# Reshaping a minibinder against a plant SCP domain

The target is an SCP domain-containing protein from the asterids, a group of flowering plants. Its binding site combines a nonpolar patch, formed by helices and strands, with loops offering backbone hydrogen bonds.

Target sequence, possibly one domain of the protein: MELPLTWDSNLENYAKWWASQRREDCRLRHSFPEGDFKLGENIYWGSGNTWTPTEAVNAWADEQKYYDYASNSCVEGQLCGHYTQIVWKSTRRVGCARVICDSGDVFMTCNYDPPGNYIGEKPY

Starting 64-residue minibinder: VKESEEERRKRKKRAFRREFELFMLILKKWGSKKEIKEFLKEQLKLSKGNPEKYEVVLEFFKEQ

Computed backbone of the complex, before any changes:
């Protein structure tokens, strides 16, 4: 049986730190250099006027419509990595945070441990 | 590699459960009781055509 995802306060604190770093520019930036991810990480930007708690998760999960399990591939030109991280079989913990940027928009980030999205491995 | 229809349904259910777990964790942290109830009602409606998804959503609905 697959163990459920649990909320982790250390991951939440990391996410809070990163979100706070984005308050001024609100740019979609990862907290790790490309190729050097030590945690799984999904980032999101959305309008503050219409933002809801589930808006980011919906956007990330909707990527599944582009994901082909048989070939473990994503439709050319699209992204699937947010979805595959959410459903990653070995990931046990998640922590998220958000900030209202100076622009009024919302930056949200979630961190996952163990990280997912290993190249050549299926998420489930 | 080919899988049976039963195996395909089980893996899709597991993936959906993980997705739904994240929704619920976020809502428990940042949502109101009203928002959680509305989310669950909407998800029950949307999942009616998919027994595996409906079962997962129903499990969370019963916990509320």
């Amino acid at each position: 049986m697959e163990l459920p995802l649990t909320w982790d306060s250390n991951l939440e604190n990391y996410a809070k730190w990163w979100a706070s770093q984005r308050r001024e520019d609100c740019r979609l930036r990862h907290s790790f250099p490309e190729g050097d991810f030590k945690l799984g990480e999904n980032i999101y930007w959305g309008s503050g006027n219409t933002w809801t708690p589930t808006e980011a998760v919906n956007a990330w999960a909707d990527e599944q419509k582009y994901y082909d399990y048989a070939s473990n591939s994503c439709v050319e030109g699209q992204l699937c990595g947010h979805y595959t991280q959410i459903v990653w079989k070995s990931t046990r913990r998640v922590g998220c945070a958000r900030v209202i940027c100076d622009s009024g928009d919302v930056f949200m980030t979630c961190n996952y441990d163990p990280p997912g999205n290993y190249i050549g491995e299926k998420p489930y | 590699v080919k899988e049976s229809e039963e195996e395909r349904r089980k893996r899709k259910k597991r993936a959906f459960r993980r997705e739904f777990e994240l929704f619920m964790l976020i809502l428990k942290k940042w949502g109101s009781k009203k928002e959680i109830k509305e989310f669950l009602k909407e998800q029950l409606k949307l999942s009616k055509g998919n027994p595996e998804k409906y079962e997962v959503v129903l499990e969370f609905f019963k916990e509320q």

All structures and outcomes here are model predictions, not experimental results. The binder docks through its first helix, and each trial modifies the parent, the best design so far.

## Trial 1: Arg11Val+Arg18Trp

Q: If we swap in Arg11Val+Arg18Trp, does the binder hold on differently?

A: Yes, its predicted hold weakens. Binder Arg18 hydrogen-bonds to the backbone of target Leu3, Trp88, Lys89 and Thr91. Tryptophan, with one side-chain donor, keeps only the Leu3 bond. Binder Val11 also loses target Tyr69, so either substitution could contribute.

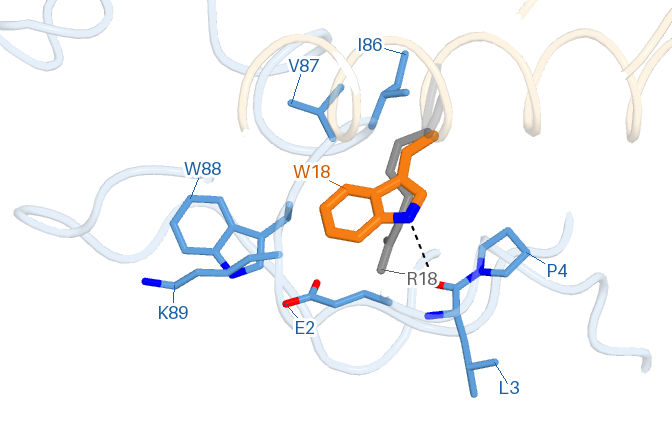
Arg18Trp, old side chain gray and new orange, with target residues including Leu3, Trp88 and Lys89 in blue. In every panel, a dashed line is a polar contact in that particular model; the text follows the consensus of the predictions, so the two can differ.

## Trial 2: Arg14Tyr+Arg18Leu+Phe23Met+Trp30Leu

Q: Does this variant bind less or more avidly than the parent?

A: Far less avidly, the model predicts. Binder Tyr14 gives up the salt bridge to target Glu2, and leucine cannot make Arg18's hydrogen bonds. Binder Met23 and Leu30 cover less surface than the rings they replace. These losses probably add up.

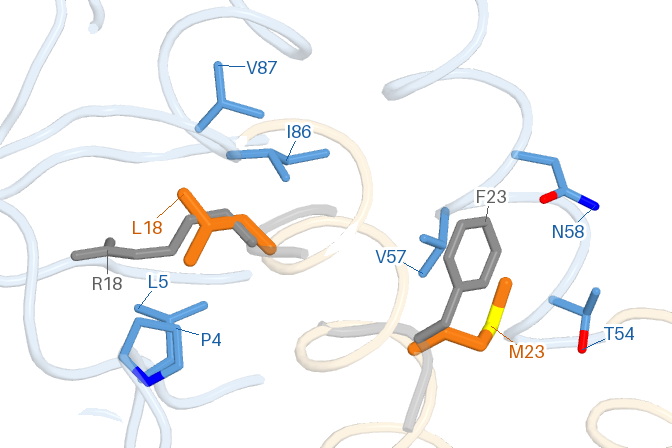
Arg18Leu+Phe23Met with target Leu5, Thr54, Val57 and Val87.

## Trial 3: Arg11Met+Glu21Tyr+Phe23Asn+Trp30Gln

Q: How does this combination bind compared with the parent?

A: Predicted binding is about the same, so the parent stays. Binder Tyr21 loses target Pro4 and Leu5. Binder Gln30 trades broad packing for contact with target Trp7 and a hydrogen bond to Cys96's backbone, which may partly compensate.

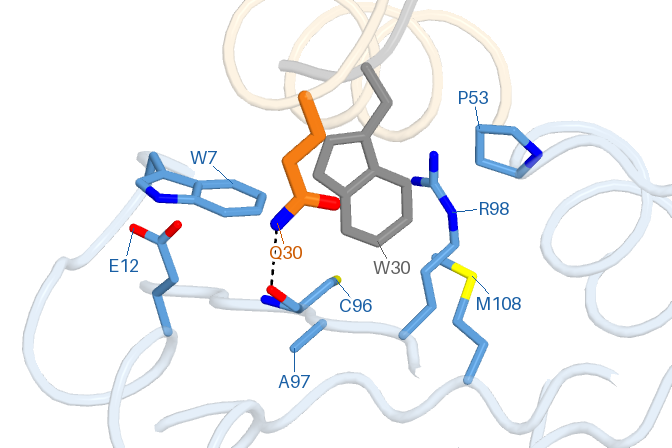
Trp30Gln with target Trp7, Cys96 and Met108.

## Trial 4: Phe23Tyr+Ile26Val

Q: If Phe23Tyr+Ile26Val is the only difference, does binding stay the same?

A: No, predicted binding increases, and this becomes the parent. Binder Tyr23 still lies against target Thr54, Val57 and Asn58, and adds a hydrogen bond to Asn58. The smaller binder Val26 exchanges target Trp7, Pro53 and Cys96 for Val57. The added bond plausibly helps, though neither substitution is tested alone.

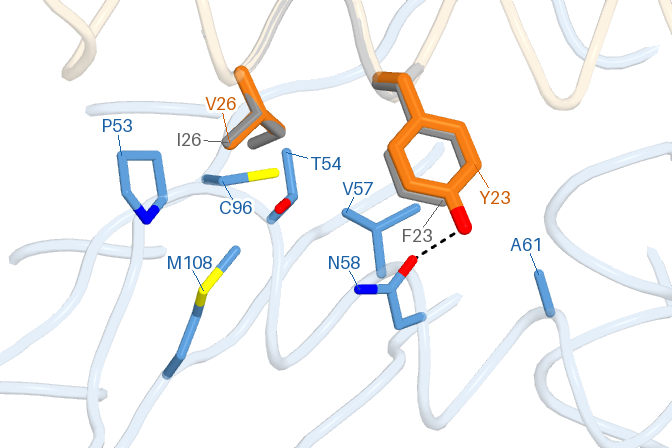
Phe23Tyr+Ile26Val with target Thr54, Val57 and Asn58.

## Trial 5: Glu19Arg+Lys29Arg

Q: Do these two arginines change the binder's grip?

A: Yes, the modelled grip loosens. Binder Arg19 loses the hydrogen bond to target Gln64 but gains one to Asn58 and a salt bridge to Asp62. Binder Arg29 preserves lysine's contacts. The contacts alone don't explain the decline.

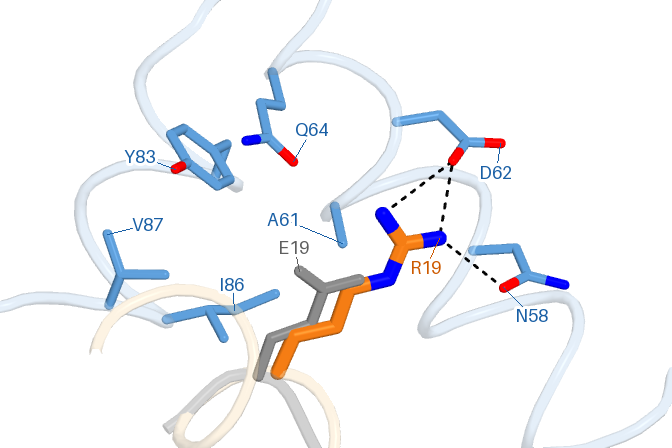
Glu19Arg with target Asn58, Asp62 and Gln64.

## Trial 6: Arg18Tyr+Glu21Gln

Q: Is binding less or more avid with Arg18Tyr+Glu21Gln?

A: Less avid, by prediction. Binder Gln21 keeps glutamate's contacts, so suspicion falls on position 18. Tyrosine there bonds to target Leu3 but abandons the backbone of Trp88, Lys89 and Thr91, a loop whose carbonyls probably prefer a charged donor.

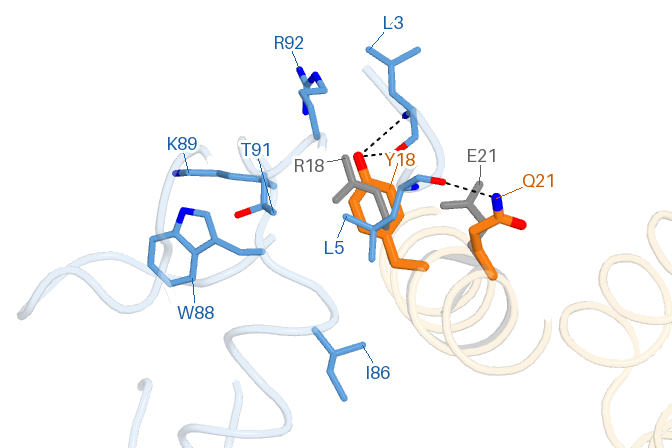
Arg18Tyr+Glu21Gln with target Leu3, Leu5, Trp88 and Thr91.

## Trial 7: Arg11His+Arg17Met+Glu21Asp+Lys29Tyr

Q: How does this variant compare with the parent?

A: Computed binding is similar, and the parent stays. Binder His11 gains a hydrogen bond to target Tyr69, perhaps offsetting the salt bridge lost between binder position 29 and target Glu12. Binder Asp21 preserves its contacts, while position 17 still has no lasting partner.

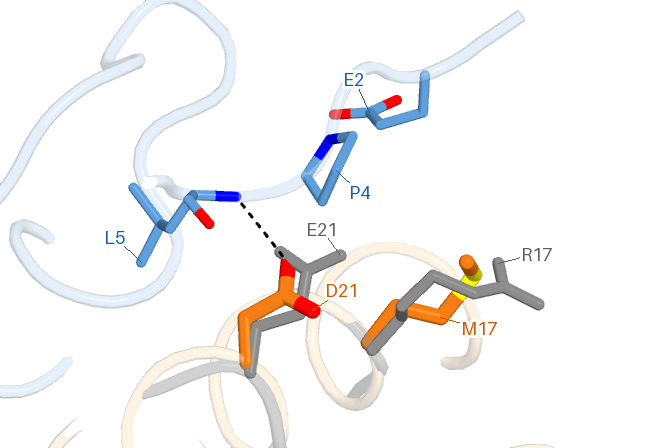
Glu21Asp+Arg17Met with target Glu2, Pro4 and Leu5.

## Trial 8: Leu22Tyr+Tyr23Thr

Q: With only these substitutions, is binding unchanged?

A: No, predicted binding falls sharply. Binder Leu22 nestles among target Val57, Ile86 and Val94. Tyrosine reaches more neighbors, but its bulk and hydroxyl may suit this greasy pocket poorly. Meanwhile, binder Thr23 loses target Thr54 and Asn58, hydrogen bond included.

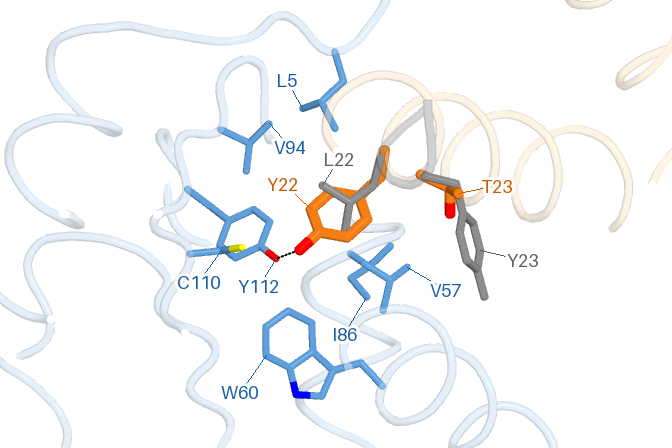
Leu22Tyr+Tyr23Thr with target Val57, Trp60, Ile86 and Val94.

## Trial 9: Arg17Lys+Arg18Ser+Glu19Leu+Trp30Met

Q: If we swap these in, does the hold change?

A: Yes, it is predicted to slacken. Binder Ser18, apparently too short, loses the bonds to the target's Trp88 loop. Binder Leu19 gains nonpolar contacts but drops its bond to target Gln64, and binder Met30 loses target Trp51 and Arg98.

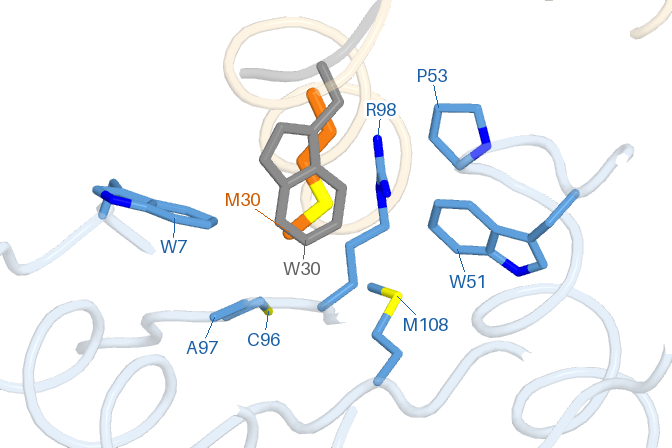
Trp30Met with target Trp51, Cys96, Arg98 and Met108.

## Trial 10: Arg11Tyr+Arg18Asp+Leu22Tyr+Leu25Phe

Q: Does this combination bind less or more avidly?

A: Far less avidly, in the prediction. The model cannot place the binder reliably, so there are no contacts to interpret. Binder Asp18 would plausibly repel the loop's carbonyl oxygens, and Tyr22 may crowd its pocket.

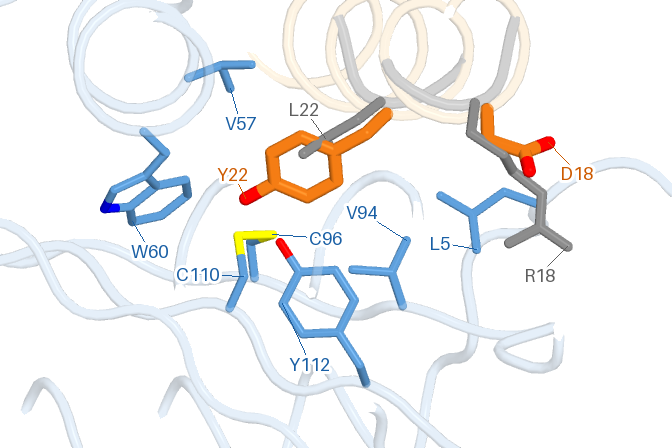
Arg18Asp+Leu22Tyr laid onto the parent's pose, with target Leu5, Val57 and Val94.

## Trial 11: Arg11Lys+Ala15Gly+Arg17Tyr+Tyr23His

Q: How does this design bind relative to the parent?

A: More weakly, as modelled. Binder Gly15 loses alanine's packing against target Val87 and Tyr124, and glycine also tends to destabilize helices. Binder His23 retains the hydrogen bond to target Asn58, though it packs less widely.

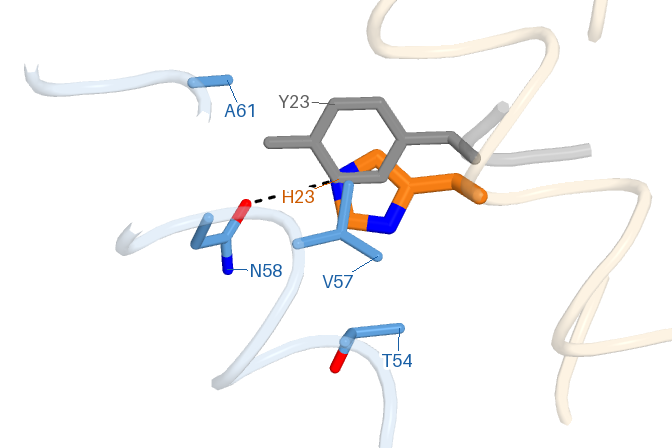
Tyr23His with target Thr54, Val57 and Asn58.

## Trial 12: Ala15Met+Glu21His+Leu22Met+Tyr23Ala

Q: If nothing else differs, does binding remain the same?

A: No, computed binding decreases. Binder Met15, His21 and Met22 keep their predecessors' partners, but Ala23 only grazes target Val57. Removing the tyrosine ring and its hydrogen bond is a likely cost.

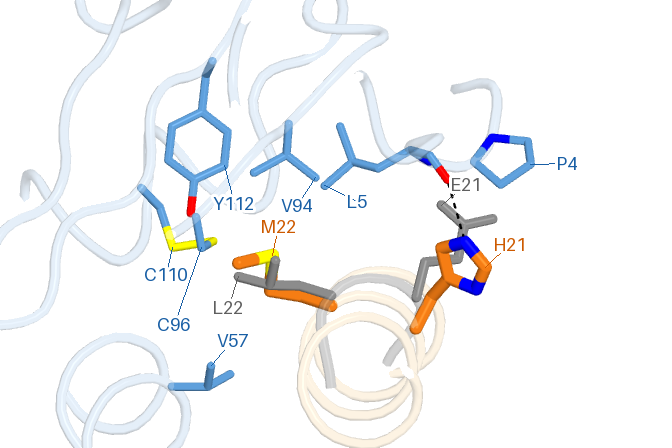
Leu22Met+Glu21His with target Pro4, Leu5, Val94 and Tyr112.

## Trial 13: Arg11Trp+Glu19Asp+Glu21Gln+Leu25Phe

Q: Does this variant hold the target any differently?

A: Yes, it is expected to hold less well. Binder Asp19, one carbon shorter than glutamate, loses the bond to target Gln64. Binder Phe25 reaches target Val94 as binder Leu22 loses it, suggesting competition for space.

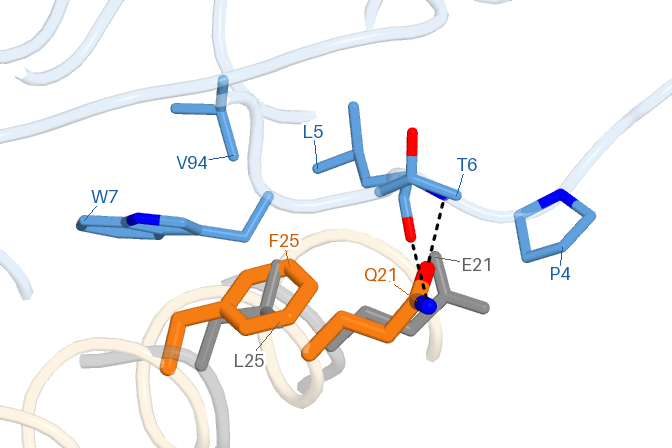
Leu25Phe+Glu21Gln with target Leu5, Trp7 and Val94.

## Trial 14: Arg11Leu+Lys29Asn

Q: Is Arg11Leu+Lys29Asn less or more avid than the parent?

A: About equally avid in the model, so the parent stays. Binder Leu11 still rests on target Tyr69 and Tyr124. Binder Asn29 keeps target Trp7 without the Glu12 salt bridge, suggesting neither positive charge is essential.

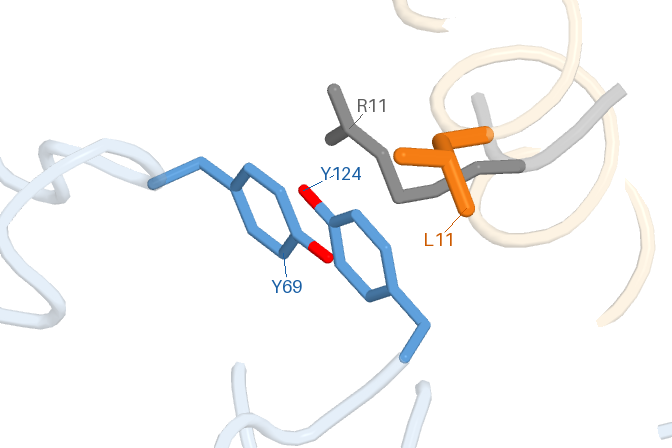
Arg11Leu with target Tyr69 and Tyr124.

## Trial 15: Glu3Asp+Arg14Leu+Glu21Ser+Asn50Asp

Q: How does binding compare after these substitutions?

A: It is predicted to be tighter, making this the parent. Binder Ser21 keeps the bond to target Leu5's backbone, binder Leu14 loses the salt bridge to target Glu2, and neither new aspartate, both in loops, makes lasting contact. Elsewhere, binder Arg8 meets target Tyr69, binder Arg11 hydrogen-bonds to it, and binder Lys12 meets target Tyr124. The benefit may therefore be indirect.

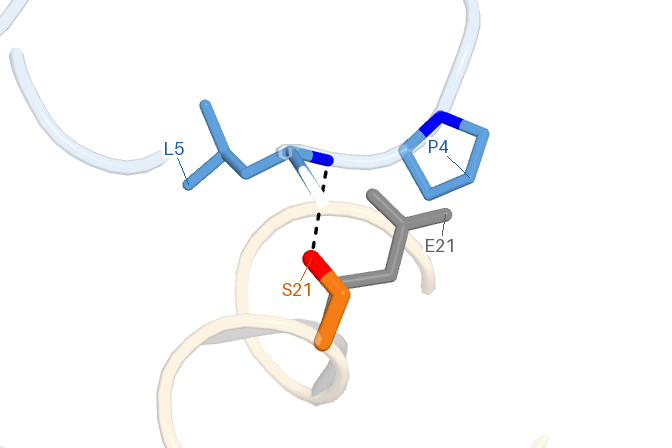
Glu21Ser with target Pro4 and Leu5.

## Trial 16: Leu14Glu+Arg18Lys+Trp30Phe+Glu63Arg

Q: With these as the only differences, does binding stay level?

A: No, predicted binding rises, and the substitutions are kept. Binder Lys18 bonds to the backbone of target Trp88, Lys89 and Thr91 while packing against Pro4, Leu5, Ile86 and Val87, apparently filling arginine's role. Binder Phe30 retains most of tryptophan's contacts, and Glu14 merely brushes the target. From the third helix, binder Arg63 adds a bond to target Met1's backbone. No single substitution can take the credit.

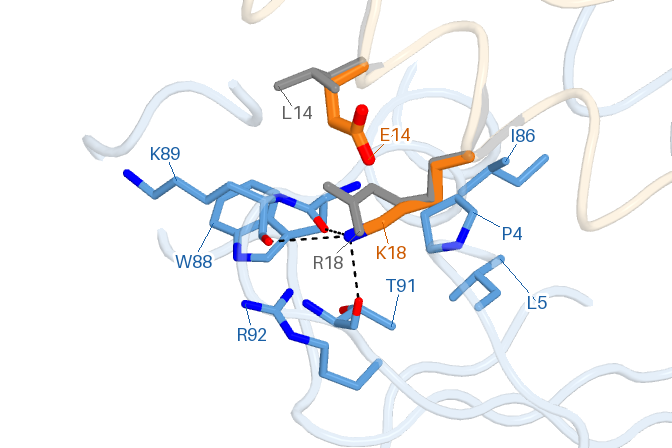
Arg18Lys+Leu14Glu with target Pro4, Trp88, Lys89 and Thr91.

## What this target wants

The best design comes from trial 16, with predicted binding far better than at the start. It carries Glu3Asp+Arg14Glu+Arg18Lys+Glu21Ser+Phe23Tyr+Ile26Val+Trp30Phe+Asn50Asp+Glu63Arg.

Final sequence: VKDSEEERRKRKKEAFRKEFSLYMLVLKKFGSKKEIKEFLKEQLKLSKGDPEKYEVVLEFFKRQ

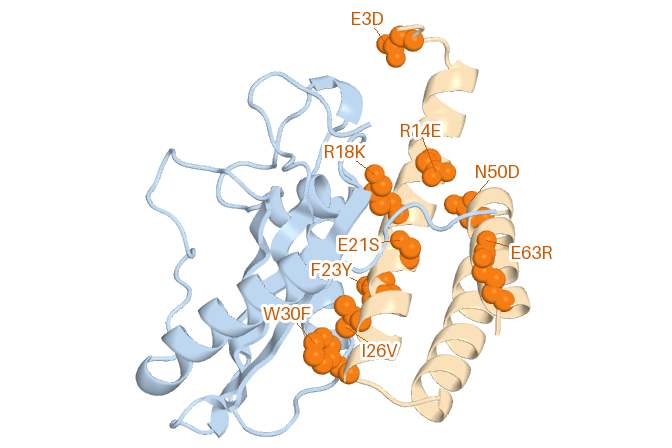
The final complex, target pale blue and binder pale orange, with side chains that differ from the start as orange spheres.

The predictions favor a long, positive hydrogen-bond donor at binder position 18, facing the backbone of the target's Trp88 loop. Along the same helix, they favor compact nonpolar residues: Ala15, Leu22, Leu25 and Val26. The best design pairs binder Tyr23 with target Asn58 and lays binder Phe30 over the target's strands, although one variant with polar residues at both positions holds level. Binder positions 11, 21 and 29 appear more forgiving.

Because substitutions always come in groups, the cautions are inferences. The predictions disfavor variants with anything tried at binder position 18 except arginine or lysine, with Glu19 replaced, or with glycine at 15. Tyrosine at 22 is also best avoided, since both variants carrying it are predicted to bind far more weakly.